A nanobody against flavodoxin, swap by swap

The target is a bacterial flavodoxin: MSNGKIGIFFGTETGTTRLIAKKIHKLLGADLADKPVNVNRIQAADLLQYDALILGTPSYGVGDIPGLSAGCLERNWEEFLAQFGQPDLTGKRIAFFGLGAQERYADRFASSLMALYTLFKNLGADMVGDWSTDGYTFEHSASVVEGRFVGLVIDQRTQGMHTEERLRTWVEQVKPLLLETLTSSQAADNLQGATA

The starting design is a 118-residue nanobody: QVQLQESGGGLVQAGGSLRLSCAASGYTISIGIMGWYRQAPGKEREFVAAIKDPRRIRYADSVKGRFTISRDNAKNTVYLQMNSLKPEDTAVYYCAALDVDVEFLGYWGQGTQVTVSS

Folding the sequences together gives this model.
């Protein structure tokens, strides 16, 4: 069932990912997006009700999914995905964002993004919101495919002065793609409602 | 620039107690997450305990009821009180801190040896 809005979900330990999710919500506006929700507070159905999604993750190790087995203190993406099952995500559009610190973790910059991206892509979702590597300096990232990050990467420590512009630019890029899915769903819902 | 310095390790008889300390500099423990990990010879590093604040503490099942993690924000120091020690607790114990900018365990101390004799 389409909610008619963009859903925003994230995993976090200390709130950094939540802060980025809140900035994205503010840029989209409450008319277009629901408030961001931590994945440790939801069931699969809460996420699956959306046809347009923005998902956010901390950076972990060499591409680990954040969770208790990866050393998180609180439940995170791993624990949510354990209850997620293997739903068919065909017809959904998903954009990812993640964290990194390119100088300190140059050899594994933003690498957790790929694990989650791949999981959702393999379930049939239309992945959008790839992002240029221009302006970043790192040695390696598992999250680069054909020269581009598979989602937005925010580096608050190294390049915090760029965060607001990167967020604004990325949201401007993904918003029309996400709304395209909602427009089709809204048209179907309107026809359904008219015949009831 | 973040430094974590463990102390308090040593040799102790089974059933005994030790208290480990981890003094942090360049990292404010009251807004982060601090934890203890251990590595026995030939084994992978394993989680022992972590603290975010007094109500958000997690322990590995193998140490529940025997170990207590705590912190002193004024001294910027985290403690691990280890009671009822067993030979299986023998390991190098590492203090770790979550790097809040990326939200993973990015800071580690050098470790302190704990040896429990039977």
């Amino acid at each position: 069932m389409s909610n008619g809005k963009i859903g925003i979900f994230f995993g976090t330990e200390t709130g950094t990912t939540r802060l980025i999710a809140k900035k994205i919500h503010k840029l989209l506006g409450a008319d277009l997006a629901d408030k961001p929700v931590n994945v440790n507070r939801i069931q699969a159905a809460d996420l699956l009700q959306y046809d347009a999604l923005i998902l956010g993750t901390p950076s972990y190790g060499v591409g680990d999914i954040p969770g208790l087995s990866a050393g998180c203190l609180e439940r995170n993406w791993e624990e949510f995905l354990a209850q997620f099952g293997q739903p068919d995500l065909t017809g959904k559009r998903i954009a990812f964002f993640g964290l990194g610190a390119q100088e300190r973790y140059a050899d594994r910059f933003a690498s957790s993004l790929m694990a989650l991206y791949t999981l959702f892509k393999n379930l049939g979702a239309d992945m959008v919101g790839d992002w240029s590597t221009d302006g970043y300096t790192f040695e390696h990232s598992a999250s680069v495919v054909e020269g581009r990050f598979v989602g937005l990467v925010i580096d608050q420590r190294t390049q915090g002065m760029h965060t607001e512009e990167r967020l604004r630019t990325w949201v401007e890029q993904v918003k029309p793609l996400l709304l395209e899915t909602l427009t089709s769903s809204q048209a179907a819902d309107n026809l359904q409602g008219a015949t009831a | 620039q973040v430094q974590l310095q463990e102390s308090g390790g040593g040799l102790v008889q089974a059933g005994g107690s030790l208290r480990l300390s981890c003094a942090a500099s360049g990292y404010t423990i009251s807004i982060g997450i601090m934890g203890w990990y251990r590595q026995a010879p030939g084994k992978e590093r394993e989680f022992v305990a972590a603290i975010k604040d007094p109500r958000r503490i997690r322990y590995a099942d193998s140490v529940k009821g025997r170990f207590t993690i705590s912190r002193d924000n004024a001294k910027n120091t985290v403690y691990l009180q280890m009671n009822s020690l067993k030979p299986e607790d023998t390991a190098v114990y590492y203090c770790a801190a979550l790097d809040v900018d990326v939200e993973f365990l990015g800071y580690w101390g050098q470790g302190t040896q704990v040896t429990v004799s039977s």

Residues are numbered sequentially along each chain, not by an antibody scheme. The nanobody's CDR3 makes most of the contacts: its E103 hydrogen bonds into the target's T12–T17 segment, while its D99, D101 and Y107 meet target R157. On the CDR2 side, binder A50 and R58 lie against the target's L68–L73 stretch. All structures here are predicted, and every change in binding reflects a model's assessment of the interface, not a measurement.

1. R58→M + L98→Q is predicted to impair binding severely. Binder R58 hydrogen bonds to the backbone of target C72 and rests on L68, while binder L98 lies against target E13 and T14. The variant has no reliable placement to inspect, but methionine cannot supply arginine's hydrogen bond, and glutamine makes a nonpolar contact polar.

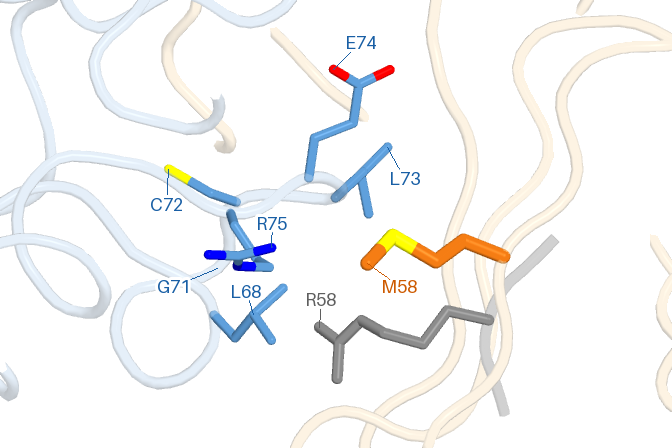
R58→M near target L68, C72 and L73, with the old side chain gray, the new one orange and target residues blue. Each close-up shows one of several predicted models, with close polar atoms joined by dashes; some don't hold up in repeat predictions, and the text doesn't count them.

2. L98→V + F104→A is favored by the calculation and becomes the running best. Both side chains shrink: V98 keeps target T14 but leaves E13, and A104 keeps target Y60 but leaves S59 and Y105. Binder Y107 gains a hydrogen bond to target R104. Less bulk may let CDR3 settle more comfortably.

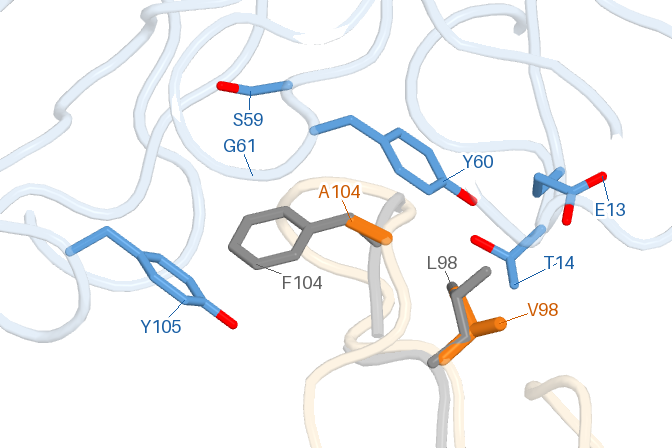
F104→A and L98→V with target E13, T14, S59, Y60 and Y105.

3. With D99→E + Y107→R, predicted affinity decreases sharply. Binder E99 retains the salt bridges to target R104 and R157 but loses target Y105. Binder Y107 hydrogen bonds to both arginines, whereas R107 finds no lasting partner, perhaps because like charges repel. Binder V102 also loses its backbone bond to target S59.

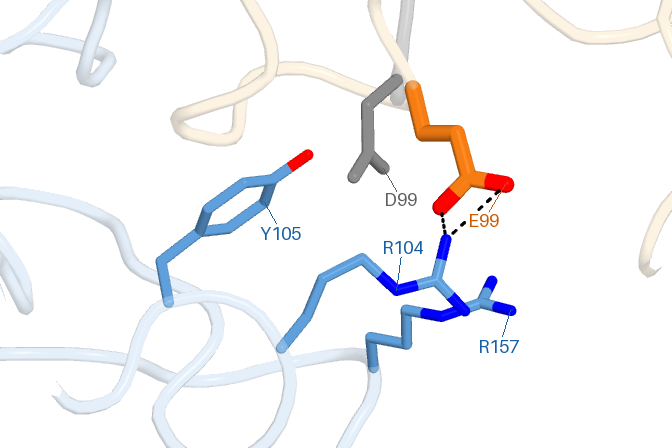
D99→E beside target R104, Y105 and R157.

4. K52→R + A104→F is disfavored. Binder R52 keeps the bond to target E13's backbone and adds a salt bridge with E74, and the restored F104 reaches target G61 and Y105 as well as Y60. However, binder Y107 loses its hydrogen bond to target R104. Added contacts need not mean a better predicted fit.

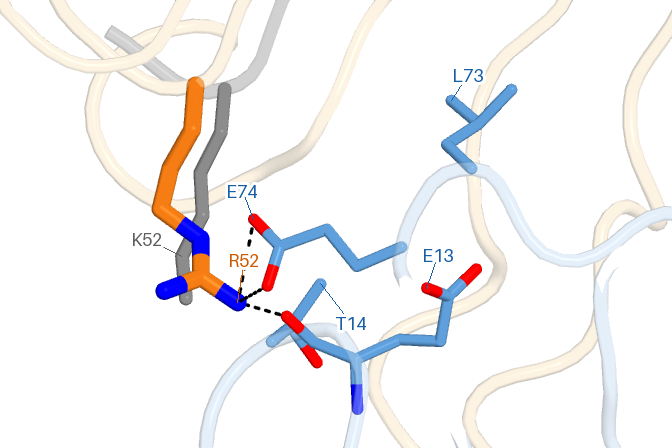
K52→R near target E13 and E74.

5. The calculation strongly disfavors A50→Y + E103→Y, and settles on no dependable arrangement. Binder A50 sits against target L73, where a ring may not fit. Binder E103 bonds to the hydroxyls of target T12, T14 and T17 and to the backbone from E13 to T17. Such a cradle suits a carboxylate, which tyrosine lacks.

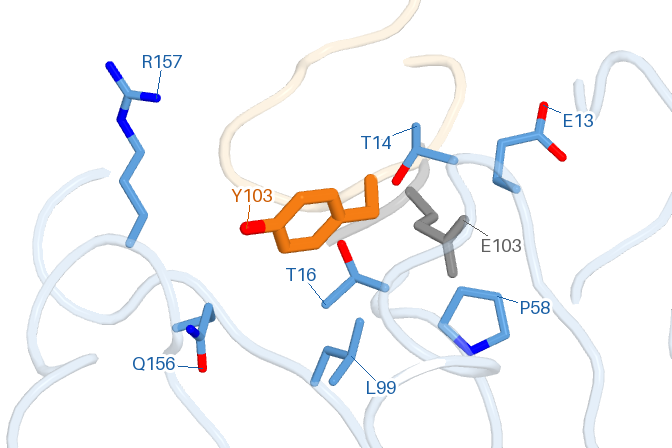
E103→Y with target E13, T14, T16, P58 and L99.

6. E103→K + Y107→F brings a large decrease in predicted affinity and leaves the nanobody's placement uncertain. Lysine offers a positive charge to a target segment rich in hydrogen bond donors, a likely mismatch. Phenylalanine keeps the ring at binder position 107 but lacks the hydroxyl for bonding to target R104 and R157.

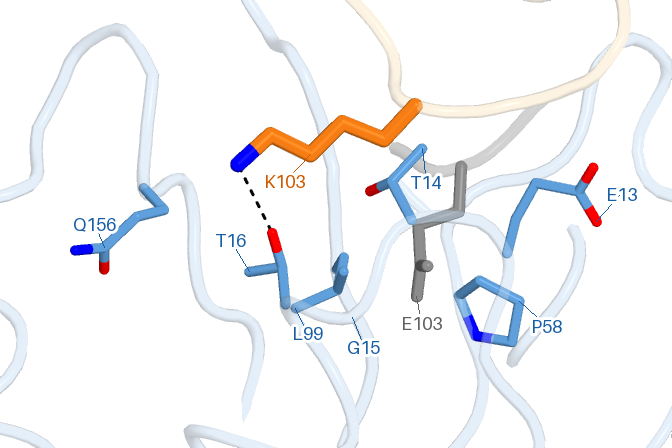
E103→K with target E13, T14, G15 and T16.

7. I33→L + V98→L is predicted to impair binding. In CDR1, I33 touches target E13, T14 and L73, but L33 keeps only L73. Binder L98 regains target E13, while binder V100 slips off T14. Side-chain shape seems to matter here, since the chemistry hardly changes.

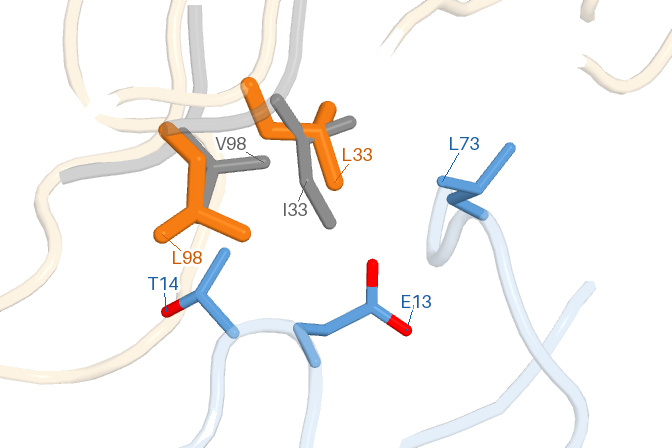
I33→L and V98→L around target E13, T14 and L73.

8. Predicted affinity increases with D101→I + L105→I, which becomes the running best. Binder I101 gives up a salt bridge with target R157, but lies against Q156 and R157 and bonds through its backbone to T16. Binder I105 moves from target G71 to G61 and gains a backbone bond to target Y105. Framework residues Y37 and F47 pick up target V62, A70 and G71, while binder I33 and K52 let go of target E13. The gain may come from this broader reseating.

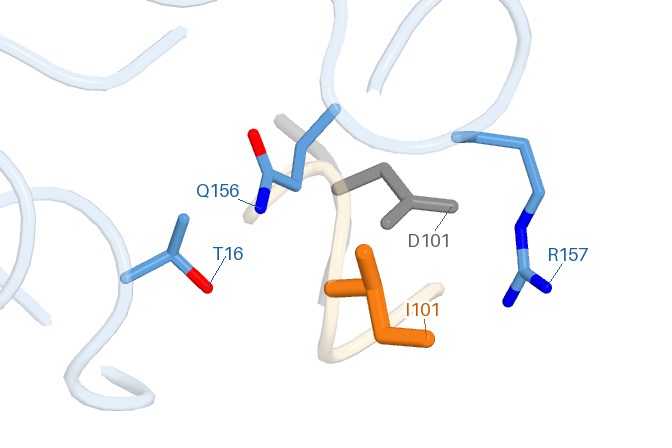
D101→I beside target T16, Q156 and R157.

9. E103→D + I105→L is heavily disfavored. Binder D103 keeps the charge and the bonds to the threonine side chains but, being shorter, no longer reaches target L99 or the backbone of G15. Binder L105 trades target G61 and Y105 for Y60 and G71, and the new framework contacts disappear. Either shorter reach or altered seating could be responsible.

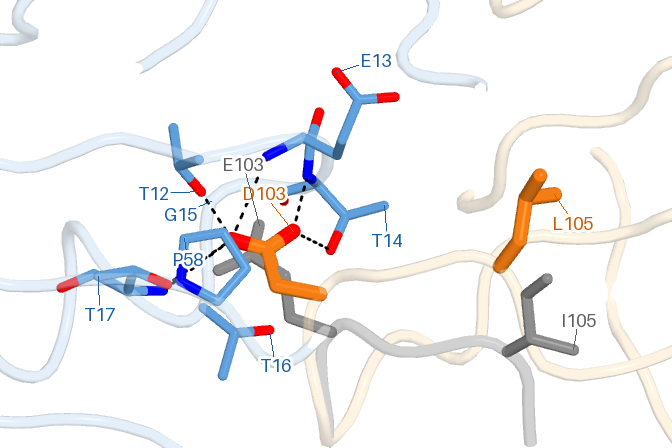
E103→D and I105→L, with target T12 through T17 and P58.

10. For I101→E + I105→Y, predicted affinity decreases. Binder E101 still touches target Q156 and R157, but forms no salt bridge and loses the backbone bond to T16. The binder's new Y105 only grazes target G71. Again the recent framework contacts vanish, suggesting that they depend on one or both isoleucines.

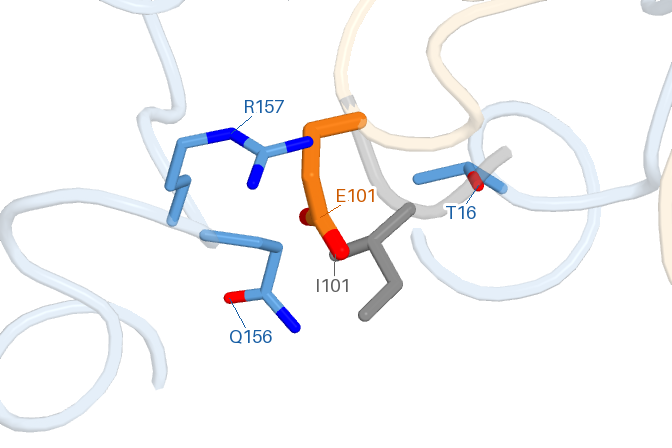
I101→E beside target T16, Q156 and R157.

11. G106→F + Y107→L is predicted to weaken binding greatly. Binder G106 bonds through its backbone to target R104, and Y107 lies against the same arginine. Afterward, F106 has no stable contact and L107 just brushes target Y105. Glycine's flexibility or tyrosine's flat face may be what holds this end of CDR3 against R104.

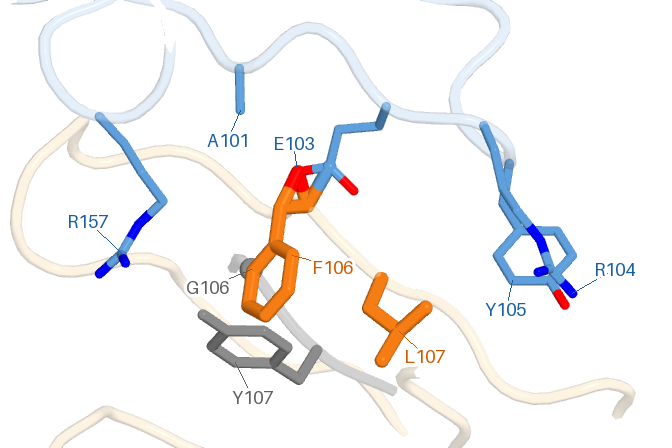
G106→F and Y107→L near target R104, Y105 and R157.

12. Predicted affinity falls steeply with R58→Y + E103→F, and no trustworthy complex emerges. Binder R58 bonds to the backbones of target L68 and C72, an arrangement tyrosine is unlikely to copy. Phenylalanine at 103 has no polar group for the target's threonines.

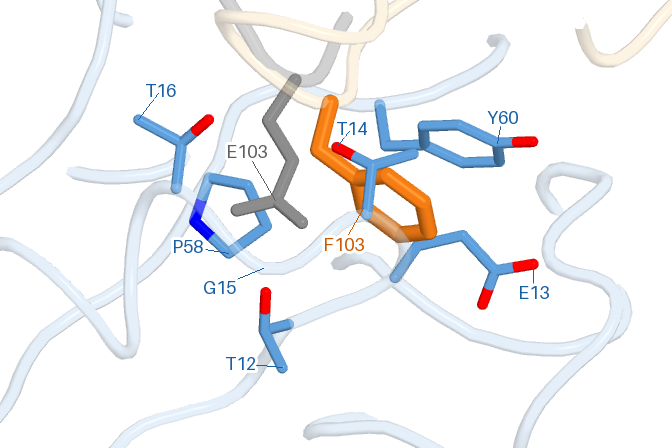
E103→F, overlaid on the earlier design's pose, with target T12 through T16 and P58.

13. I101→E + E103→Q is strongly disfavored, with no convincing placement. Binder Q103 has glutamate's length but not its charge, which probably matters among the donors of target T12–T17. E101 also appears in design 10, where the nanobody still finds its site, so suspicion falls mainly on Q103.

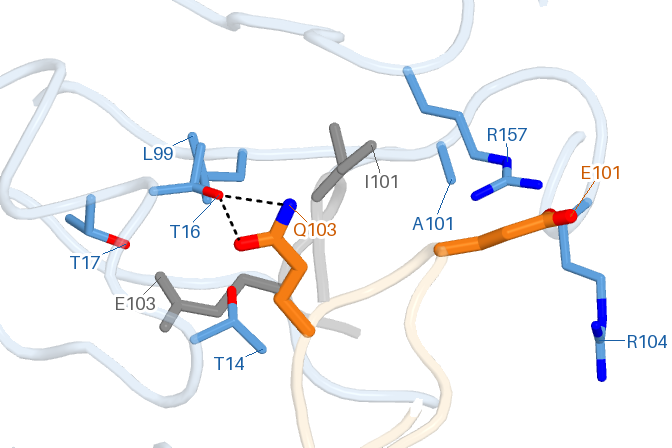
E103→Q and I101→E with target T14, T16, T17 and R157.

14. D53→S + D99→N is predicted to improve binding and is carried forward as the running best. Binder position 53, in CDR2, makes no consistent contact before or after. Binder N99 gives up the salt bridge with target R157 and only skims it, and binder Y37 and I101 lose target A70 and R157, respectively. These contacts do not explain the gain.

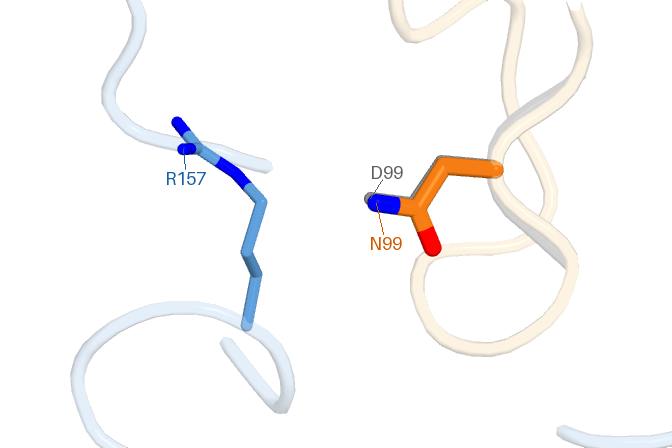
D99→N beside target R157.

15. E103→T + G106→Y is predicted to impair binding badly, leaving the pose unresolved. Threonine is short and neutral, so it probably cannot replace binder E103's bonds to target T12, T17 and the nearby backbone. Binder G106 has no persistent contact by now, though tyrosine could restrict the loop.

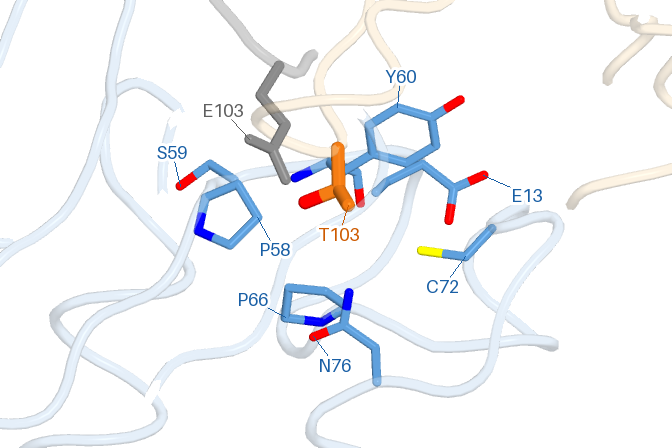
E103→T, overlaid on the earlier design's pose, with target E13, P58, S59 and Y60.

16. A50→M + R58→V lowers predicted affinity substantially. Binder M50 adds target G71 to its contact with L73. Binder V58 still touches target L68 and L73, but arginine's bonds to the L68 and C72 backbones are gone. Extra contacts from binder Y37, F47 and I101 apparently do not compensate.

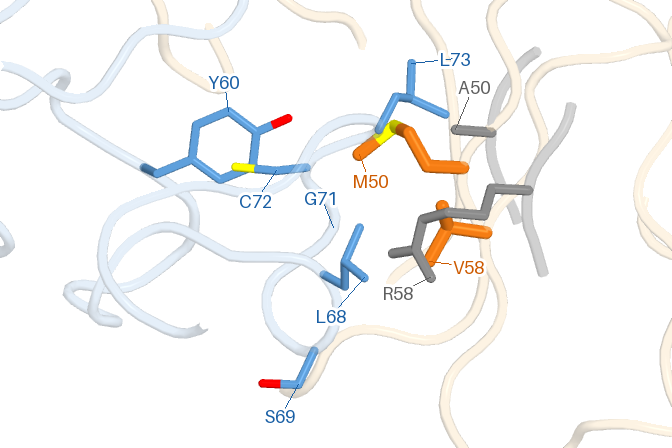
R58→V and A50→M with target L68, G71, C72 and L73.

The best overall is design 14, carrying D53→S + L98→V + D99→N + D101→I + F104→A + L105→I. Its interface is modelled with confidence, and it is predicted to bind far better than the start.

Final sequence: QVQLQESGGGLVQAGGSLRLSCAASGYTISIGIMGWYRQAPGKEREFVAAIKSPRRIRYADSVKGRFTISRDNAKNTVYLQMNSLKPEDTAVYYCAAVNVIVEAIGYWGQGTQVTVSS

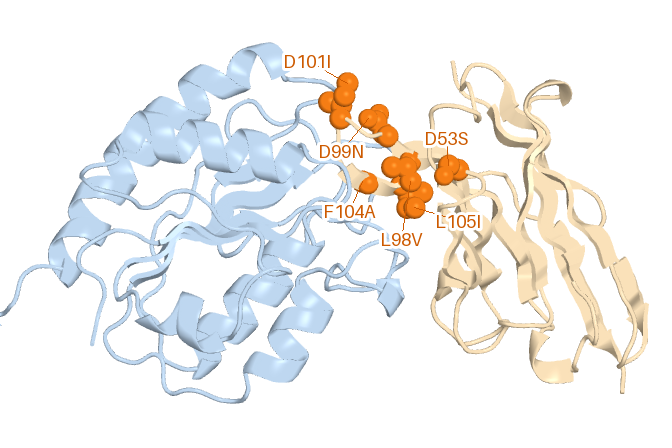
The whole final complex, with the target pale blue, the binder pale orange and side chains that differ from the start as orange spheres.

Swaps always come in pairs here, so individual roles are inferred. Above all, the predictions favor glutamate at binder position 103, with the charge and reach to engage target T12–T17. Every design replacing it fares much worse, even with aspartate or glutamine. They also favor binder R58, bonded to the backbones of target L68 and C72, with a small A50 against target L73.

Around these anchors, the calculation prefers compact nonpolar side chains in CDR3: V98 against target Y60, I101 against Q156, I105 against G61, and alanine at 104. Framework Y37, R45 and W108 gather around target V62. Salt bridges from binder positions 99 and 101 to target R157 appear dispensable. On these predictions, avoid replacing binder E103, R58 or Y107, and avoid added bulk at binder positions 50, 104 and 106.